# Reading a minibinder's interface with UPF0122 protein H9671_03455

The surface our binder covers is mostly helical: a stretch of nonpolar side chains with charged residues and a short loop around it. It belongs to the UPF0122 protein H9671_03455 from Bacillota, and the binder is a 66-residue miniprotein with three helices.

Target sequence: MSEGKDLQFSMLLDFYGAVLTEKQRDVMELYYNEDLSLGEIAEHENITRQGVRDSIKRGEAQLTEMEEKLQMLQSFQELGELLPKISALSAQIFDENDRHKYSKTIERAAEEIRLLADRYMEKYFN

Starting binder: MRPAESALEFLLVLLEVAEREAREFPDDEDARELVARLREKAREAADDGDLSPAEVIIEVRRILRR

Predicted complex (target, then binder):
Amino acid sequence: MSEGKDLQFSMLLDFYGAVLTEKQRDVMELYYNEDLSLGEIAEHENITRQGVRDSIKRGEAQLTEMEEKLQMLQSFQELGELLPKISALSAQIFDENDRHKYSKTIERAAEEIRLLADRYMEKYFN
Amino acid sequence: MRPAESALEFLLVLLEVAEREAREFPDDEDARELVARLREKAREAADDGDLSPAEVIIEVRRILRR
Repeated sequence: MSEGKDLQFSMLLDFYGAVLTEKQRDVMELYYNEDLSLGEIAEHENITRQGVRDSIKRGEAQLTEMEEKLQMLQSFQELGELLPKISALSAQIFDENDRHKYSKTIERAAEEIRLLADRYMEKYFN
Repeated sequence: MRPAESALEFLLVLLEVAEREAREFPDDEDARELVARLREKAREAADDGDLSPAEVIIEVRRILRR
């Protein structure tokens, strides 16, 4: 992992990269996703190192403003913390129902809640 | 501060930020072209109704591949 890079920007690119021009997005992806140095990017893109630095700073400002206004990354991270808790509570409901006065209706609901939580986790958080 | 509730809201915020960038860097033709594309997408979203937040993520990824 390269020194000094704020890797939240890799995730912000996934959410907000459409706010960037193609050239700007290419530079940001090389920097954050491919972990290239400024010099390597400058050579790859046939621009100066200062041009690369300027492009990154502009892109960072735009991505940061998007997150300030929309909070999609924050909401996504909160959901990622919530889903395992929902899965665990559903498992508890299943166990309590099985251990006490059994209800097939409760069993199905608990299993369905756990399955939905686990499926959503697998789709979006792996 | 609330998460975006529709594809239209998301696209309008993208457009606001992209328009500011194009004004700050008027010689950047790619920035102007991006604004034009985002305006078209926002108009389409307004005509077709709202997408869910999950569909917004998918639409953003589709835009990035173009």

Every structure and binding outcome here is computed, and none is measured.

At the start, binder helix 1 lies against target V19, M66 and L70, helix 2 meets the target loop at L20 and T21, and helix 3 reaches target F15 and M72. Each variant is made from the baseline, the best design so far, and compared with it. Substitutions always refer to the binder.

## D30K/L64W

What verdict describes the binding consequence of D30K/L64W?

Prediction: Decline. The drop is large.

In the baseline, binder D30 forms a salt bridge with target K23, and binder L64 rests against target G17, A18 and R25. The variant cannot be placed reliably. Lysine may repel target K23 and tryptophan may crowd its neighbours, but we cannot separate the two.

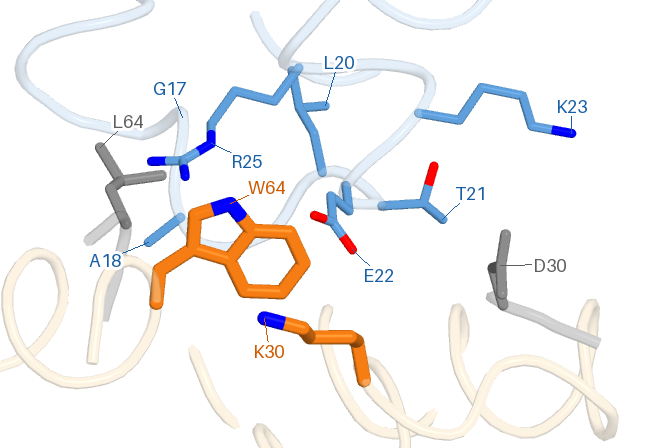
D30K/L64W near target G17, A18, K23 and R25, with old side chains gray, new ones orange and target residues blue. The close-ups each come from a single predicted structure, whose polar contacts are dashed; only those that persist from model to model count as bonds in the text.

## F10Y/D30E

Does F10Y/D30E do anything to binding at all?

Prediction: Yes, it strengthens it.

On helix 1, tyrosine keeps phenylalanine's contacts with target Y16, L70 and M72 and adds a hydrogen bond to the target F15 backbone. On helix 2, the longer glutamate trades the salt bridge to target K23 for hydrogen bonds to the backbone of target E22 and K23, despite E22's like charge. Either set of bonds could explain the gain. Both substitutions enter the baseline.

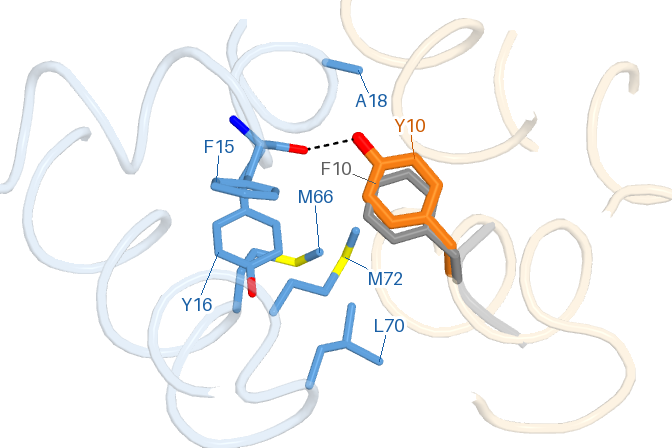
F10Y among target F15, Y16, L70 and M72.

## R20I/E30D

Is this a worse binder than the baseline after R20I/E30D?

Prediction: Yes, it binds far worse.

No dependable complex emerges. Isoleucine cannot reproduce binder R20's salt bridge to target E65, and the shorter aspartate may miss the target backbone that binder E30 reaches. Both losses may contribute.

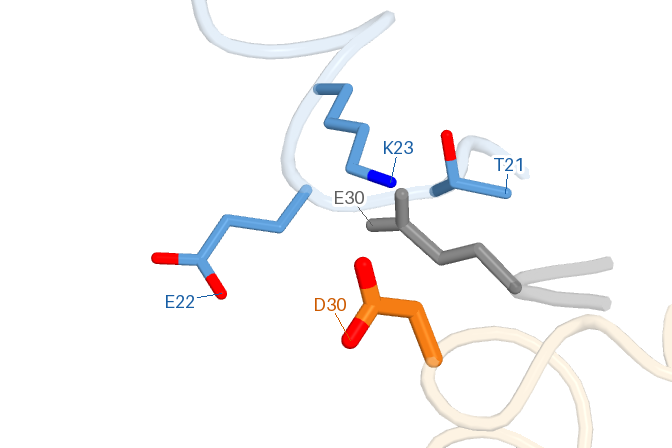
E30D beside target T21, E22 and K23.

## V17W/F25W

Would V17W/F25W bind more weakly than the baseline, or more strongly?

Prediction: Much more weakly, most likely.

Binder V17, on helix 1, is surrounded by target V19, Q62, E65, M66 and K69, while binder F25 leans on target R58 from a loop. The variant finds no convincing position. Tryptophan may be too large for valine's enclosed site, though the loop substitution could also matter.

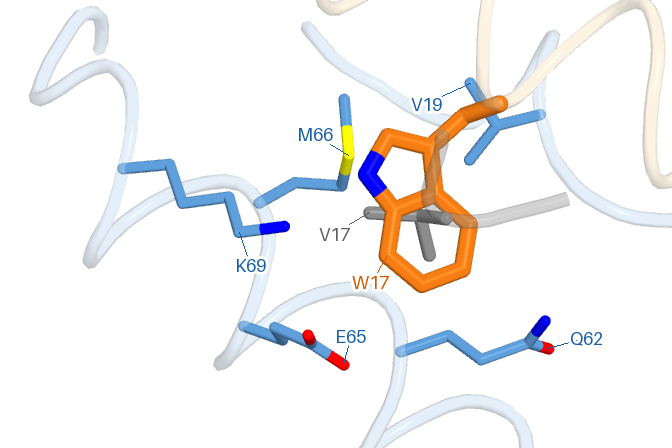
V17W amid target V19, Q62, E65, M66 and K69.

## E21Q

Is binding enhanced by E21Q?

Prediction: No, it is greatly diminished.

Binder E21, on helix 1, forms a salt bridge with target R58 and touches target Q62. Glutamine has nearly the same shape but no charge, and with it the binding mode becomes uncertain. This lone substitution suggests that the negative charge matters.

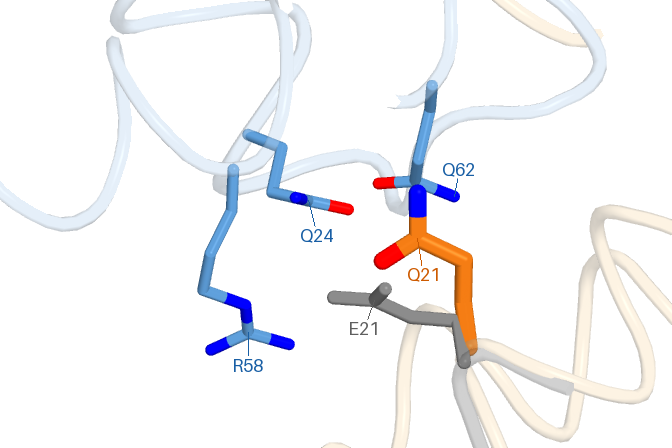
E21Q laid onto the baseline pose, near target Q24, R58 and Q62.

## M1S/V13E

What does M1S/V13E mean for binding?

Prediction: Decline, and a steep one.

Binder M1 has no consistent partner in this baseline, whereas binder V13 nestles against target M66, K69 and L70. The variant has no trustworthy pose. Burying a carboxylate there is a plausible cause, although V13E is not tested alone.

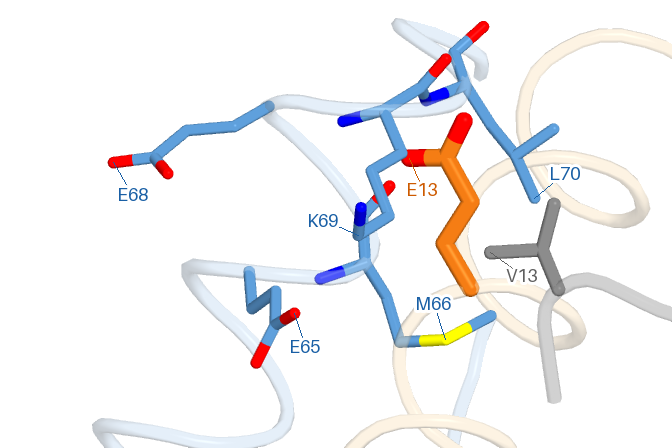
V13E laid onto the baseline pose, facing target M66, K69 and L70.

## L34R/L64F

Does L34R/L64F affect binding at all?

Prediction: Yes, it weakens it severely.

In the baseline, binder L34 meets target L20 and T21, and binder L64 meets target G17. A long, charged arginine or a rigid aromatic ring may fit poorly at these sites, but without a reliable complex we cannot tell which.

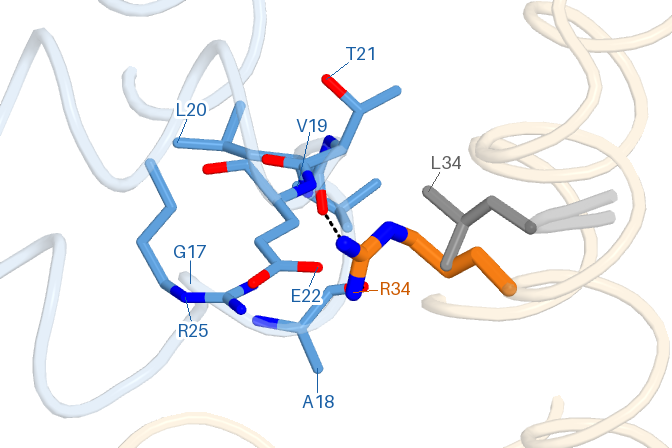
L34R near target V19, L20, T21 and E22.

## F25P

Does F25P leave us with a worse binder than the baseline?

Prediction: Yes, a far worse one.

Binder F25 lies against target R58, a pairing that suits an aromatic ring and a positive charge. Proline removes that ring and restricts the loop's backbone. Either effect could explain why the binder no longer docks convincingly.

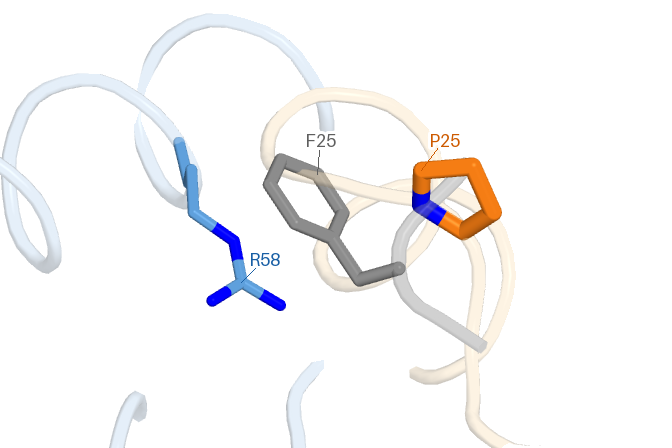
F25P laid onto the baseline pose beside target R58.

## L14K/R20K

Would L14K/R20K bind more weakly or more strongly than the baseline?

Prediction: Far more weakly, most likely.

Binder L14 sits against nonpolar target A18, V19 and M66, where lysine's charge is probably costly. R20K keeps a positive charge for target E65 but alters its geometry. The variant's placement is unresolved, and so is each substitution's share of the loss.

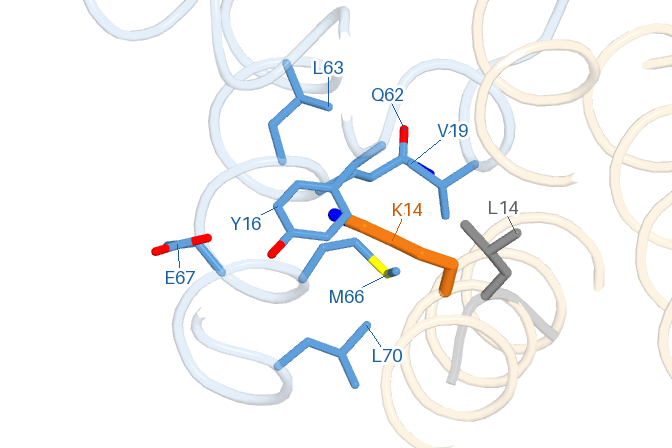
L14K laid onto the baseline pose, near target Y16, V19 and M66.

## E21Y

Does E21Y enhance binding?

Prediction: No, it sharply diminishes it.

Tyrosine gives up binder E21's salt bridge to target R58 and brings bulk toward target Q62, and no credible pose results. Since the similarly sized glutamine also fares badly, lost charge is the simplest shared explanation.

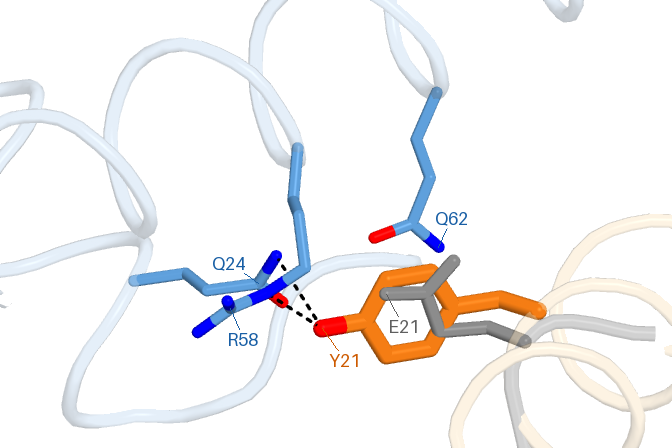
E21Y with target Q24, R58 and Q62.

## R20H/L34I

Which word sums up the effect of R20H/L34I on binding?

Prediction: Decline. It is a large one.

Histidine is shorter than arginine and mostly neutral, so it probably cannot maintain the bridge to target E65. Isoleucine moves a branch closer to the binder's backbone, opposite target L20 and T21. The complex is too uncertain to show what either does.

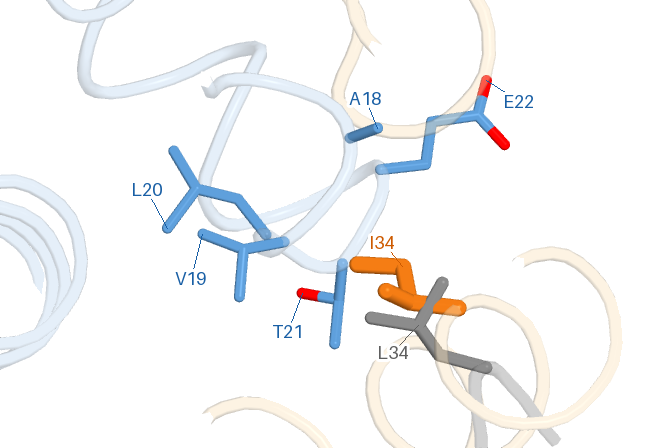
L34I laid onto the baseline pose, beside target V19, L20 and T21.

## V60A/L64A

Does V60A/L64A make any difference to binding?

Prediction: Yes, it strengthens it.

Before, binder V60 only grazes target F15 and binder L64 touches target G17. Now binder A60 meets target M72, while binder A64 meets target F15 and makes a backbone hydrogen bond to target R25. Binder M1, A54 and I57 gain contacts with target E68, Y120 and F76, respectively.

Smaller side chains may let helix 3 settle closer, which also fits the losses in variants with aromatics at position 64. Both alanines join the baseline.

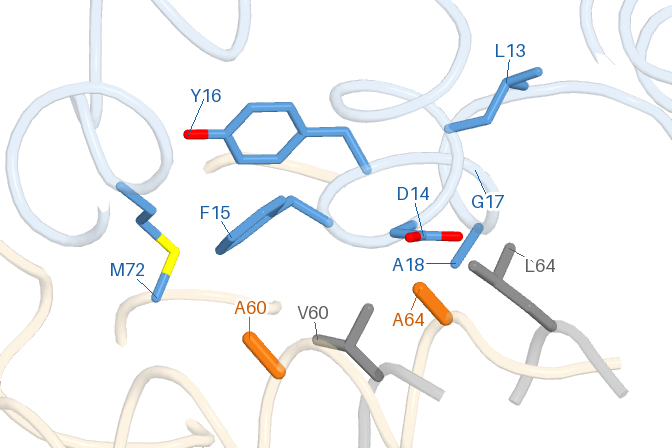
V60A/L64A near target F15, G17, A18 and M72.

## L34T

Is the binder worse than the baseline after L34T?

Prediction: No, it binds better.

In this baseline, binder L34 presses on target V19, L20 and T21. Threonine only brushes these and target A18, while binder L38 gains a contact with A18. Binder M1 loses target E68 and Q71, and binder E30 stops packing against target K23. The contacts do not readily explain the gain, though a smaller residue may ease helix 2's fit. L34T is carried forward.

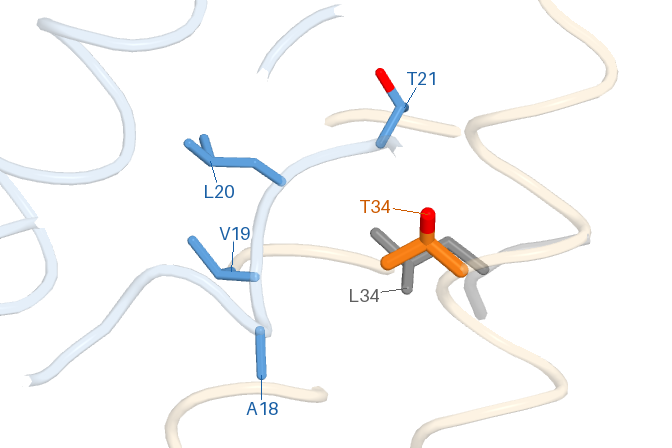
L34T opposite target A18, V19, L20 and T21.

## R61N

Would R61N make binding weaker than the baseline's, or stronger?

Prediction: Weaker, most likely.

Binder R61, on helix 3, forms a salt bridge with target D14 and lies against target F15. Asparagine instead hydrogen-bonds to the backbone of target D14 and G17. Binder A54, I57 and I58 also lose target Y120, F76 and Y124, suggesting that arginine helps position the whole helix.

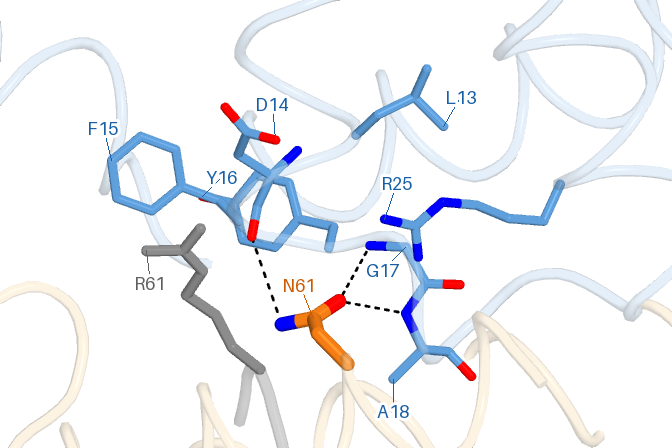
R61N near target D14, F15 and G17, with the old binder laid onto the new pose.

## R2G/I57V

Is binding enhanced by R2G/I57V?

Prediction: No, it is diminished.

Binder position 2 only skims the target with either residue, and valine retains isoleucine's partners, target F15 and F76. Binder M1 gains target K69, while binder L38 loses target A18. Valine may fill its space less well, or glycine may loosen the binder's end; the contacts do not settle it.

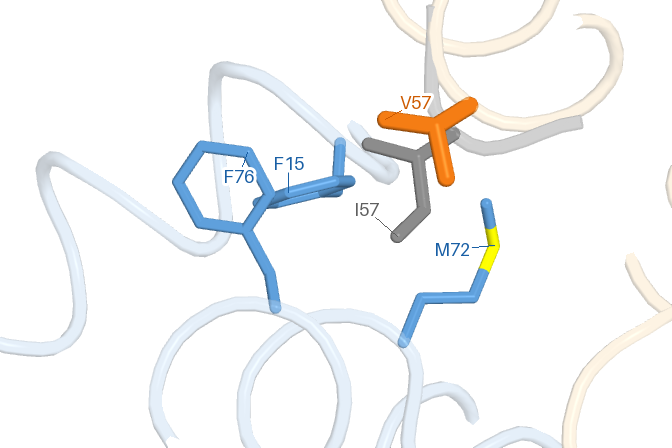
I57V among target F15, M72 and F76.

## M1N/F25Y

What is the binding consequence of M1N/F25Y?

Prediction: None. The two designs are about level.

Like methionine, asparagine makes only glancing contact near target E68 and K69. Tyrosine rests on target R58 as phenylalanine does, consistent with either ring serving there. The baseline stays unchanged.

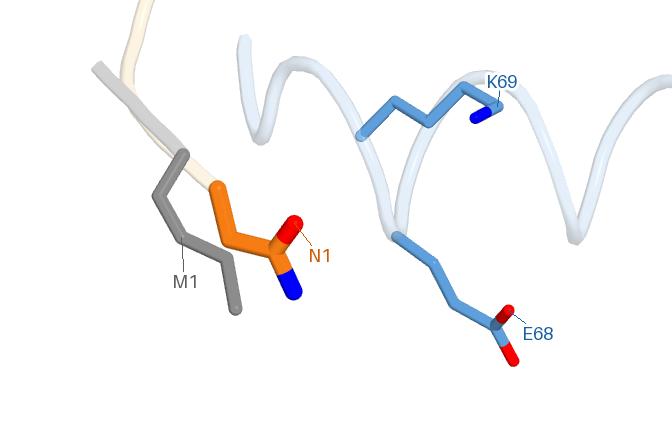
M1N near target E68 and K69.

## E21D

Does E21D do anything to binding?

Prediction: Not really, it is neutral.

Aspartate is shorter, yet it keeps both the salt bridge to target R58 and the contact with target Q62. Set beside E21Q and E21Y, this suggests that charge matters more here than length. The baseline keeps glutamate.

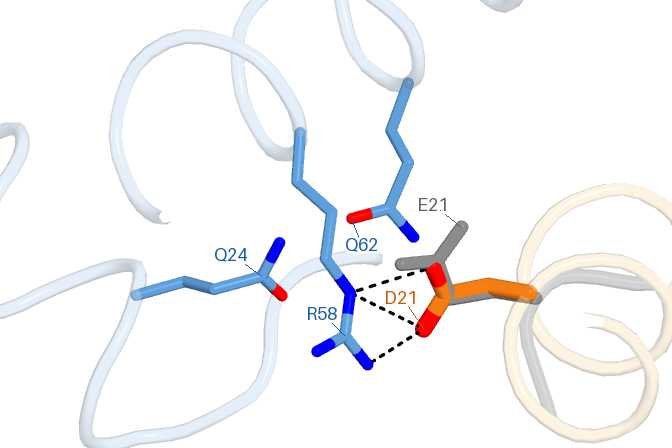
E21D beside target Q24, R58 and Q62.

## D50E

Does D50E make this a worse binder than the baseline?

Prediction: No, it binds about the same.

Binder position 50 lies in a loop, and neither acid makes a lasting contact with the target. There is little for this conservative substitution to disturb, and it is not carried forward.

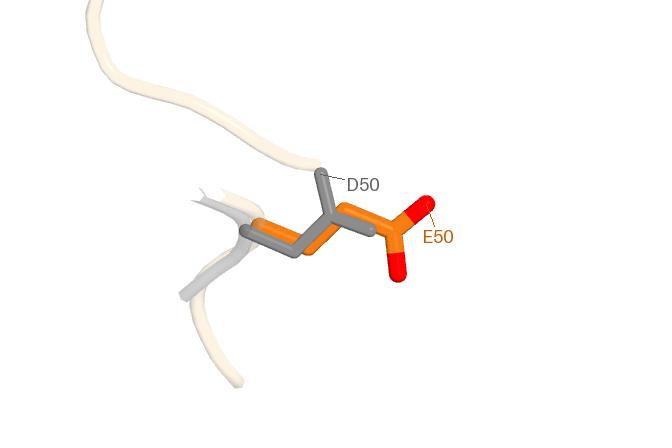
D50E, with no target residue close enough to draw.

## R20S/A54V

Would R20S/A54V bind more weakly than the baseline, or more strongly?

Prediction: Much more weakly, most likely.

Serine loses the salt bridge to target E65. Valine keeps alanine's contact with target Y120 and adds target L79 and Y124. Binder E30 gains packing and a salt bridge with target K23, while binder L38 loses target A18.

Added contacts therefore need not mean better predicted binding. Every variant replacing binder R20 falls far behind, which implicates that arginine, but each also carries a second substitution.

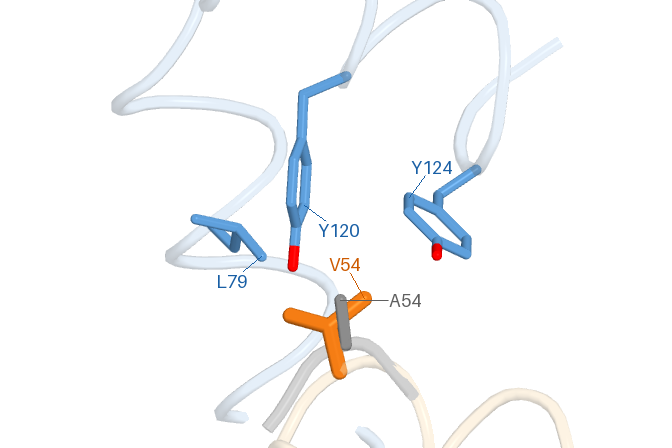
A54V against target L79, Y120 and Y124.

## The resulting design

The best design carries F10Y/D30E/L34T/V60A/L64A. It is predicted to bind far better than the starting binder, and its interface is modelled with confidence.

Final sequence: MRPAESALEYLLVLLEVAEREAREFPDDEEARETVARLREKAREAADDGDLSPAEVIIEARRIARR

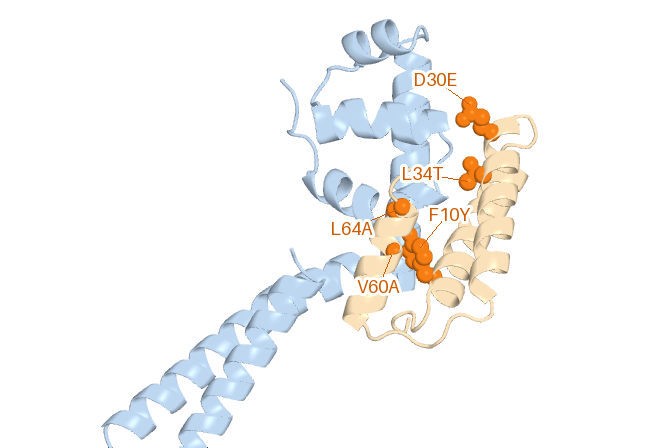
The whole final complex, with the target pale blue, the binder pale orange and side chains that differ from the start as orange spheres.

## What does this target want from a binder?

On helix 1, the predictions favor nonpolar binder V13, L14 and V17 against the patch around target M66, with binder Y10 adding a hydrogen bond to the target backbone. Around that core they favor complementary charges: an acid at binder position 21 for target R58, binder R61 for target D14 and, less certainly, binder R20 for target E65. Phenylalanine or tyrosine suits binder position 25.

On helices 2 and 3, the favored design combines binder E30, reaching the target backbone, and binder I57, against target F15 and F76, with small side chains: threonine at binder position 34 and alanines at 60 and 64. Of the retained substitutions, only L34T is tested alone.

The predictions argue against removing the charge at binder position 21, placing proline at 25 or using asparagine at 61. With the caution that paired substitutions require, they also disfavor charges at binder positions 13 and 14, lysine at 30, arginine at 34, and large aromatics at 17 and 64.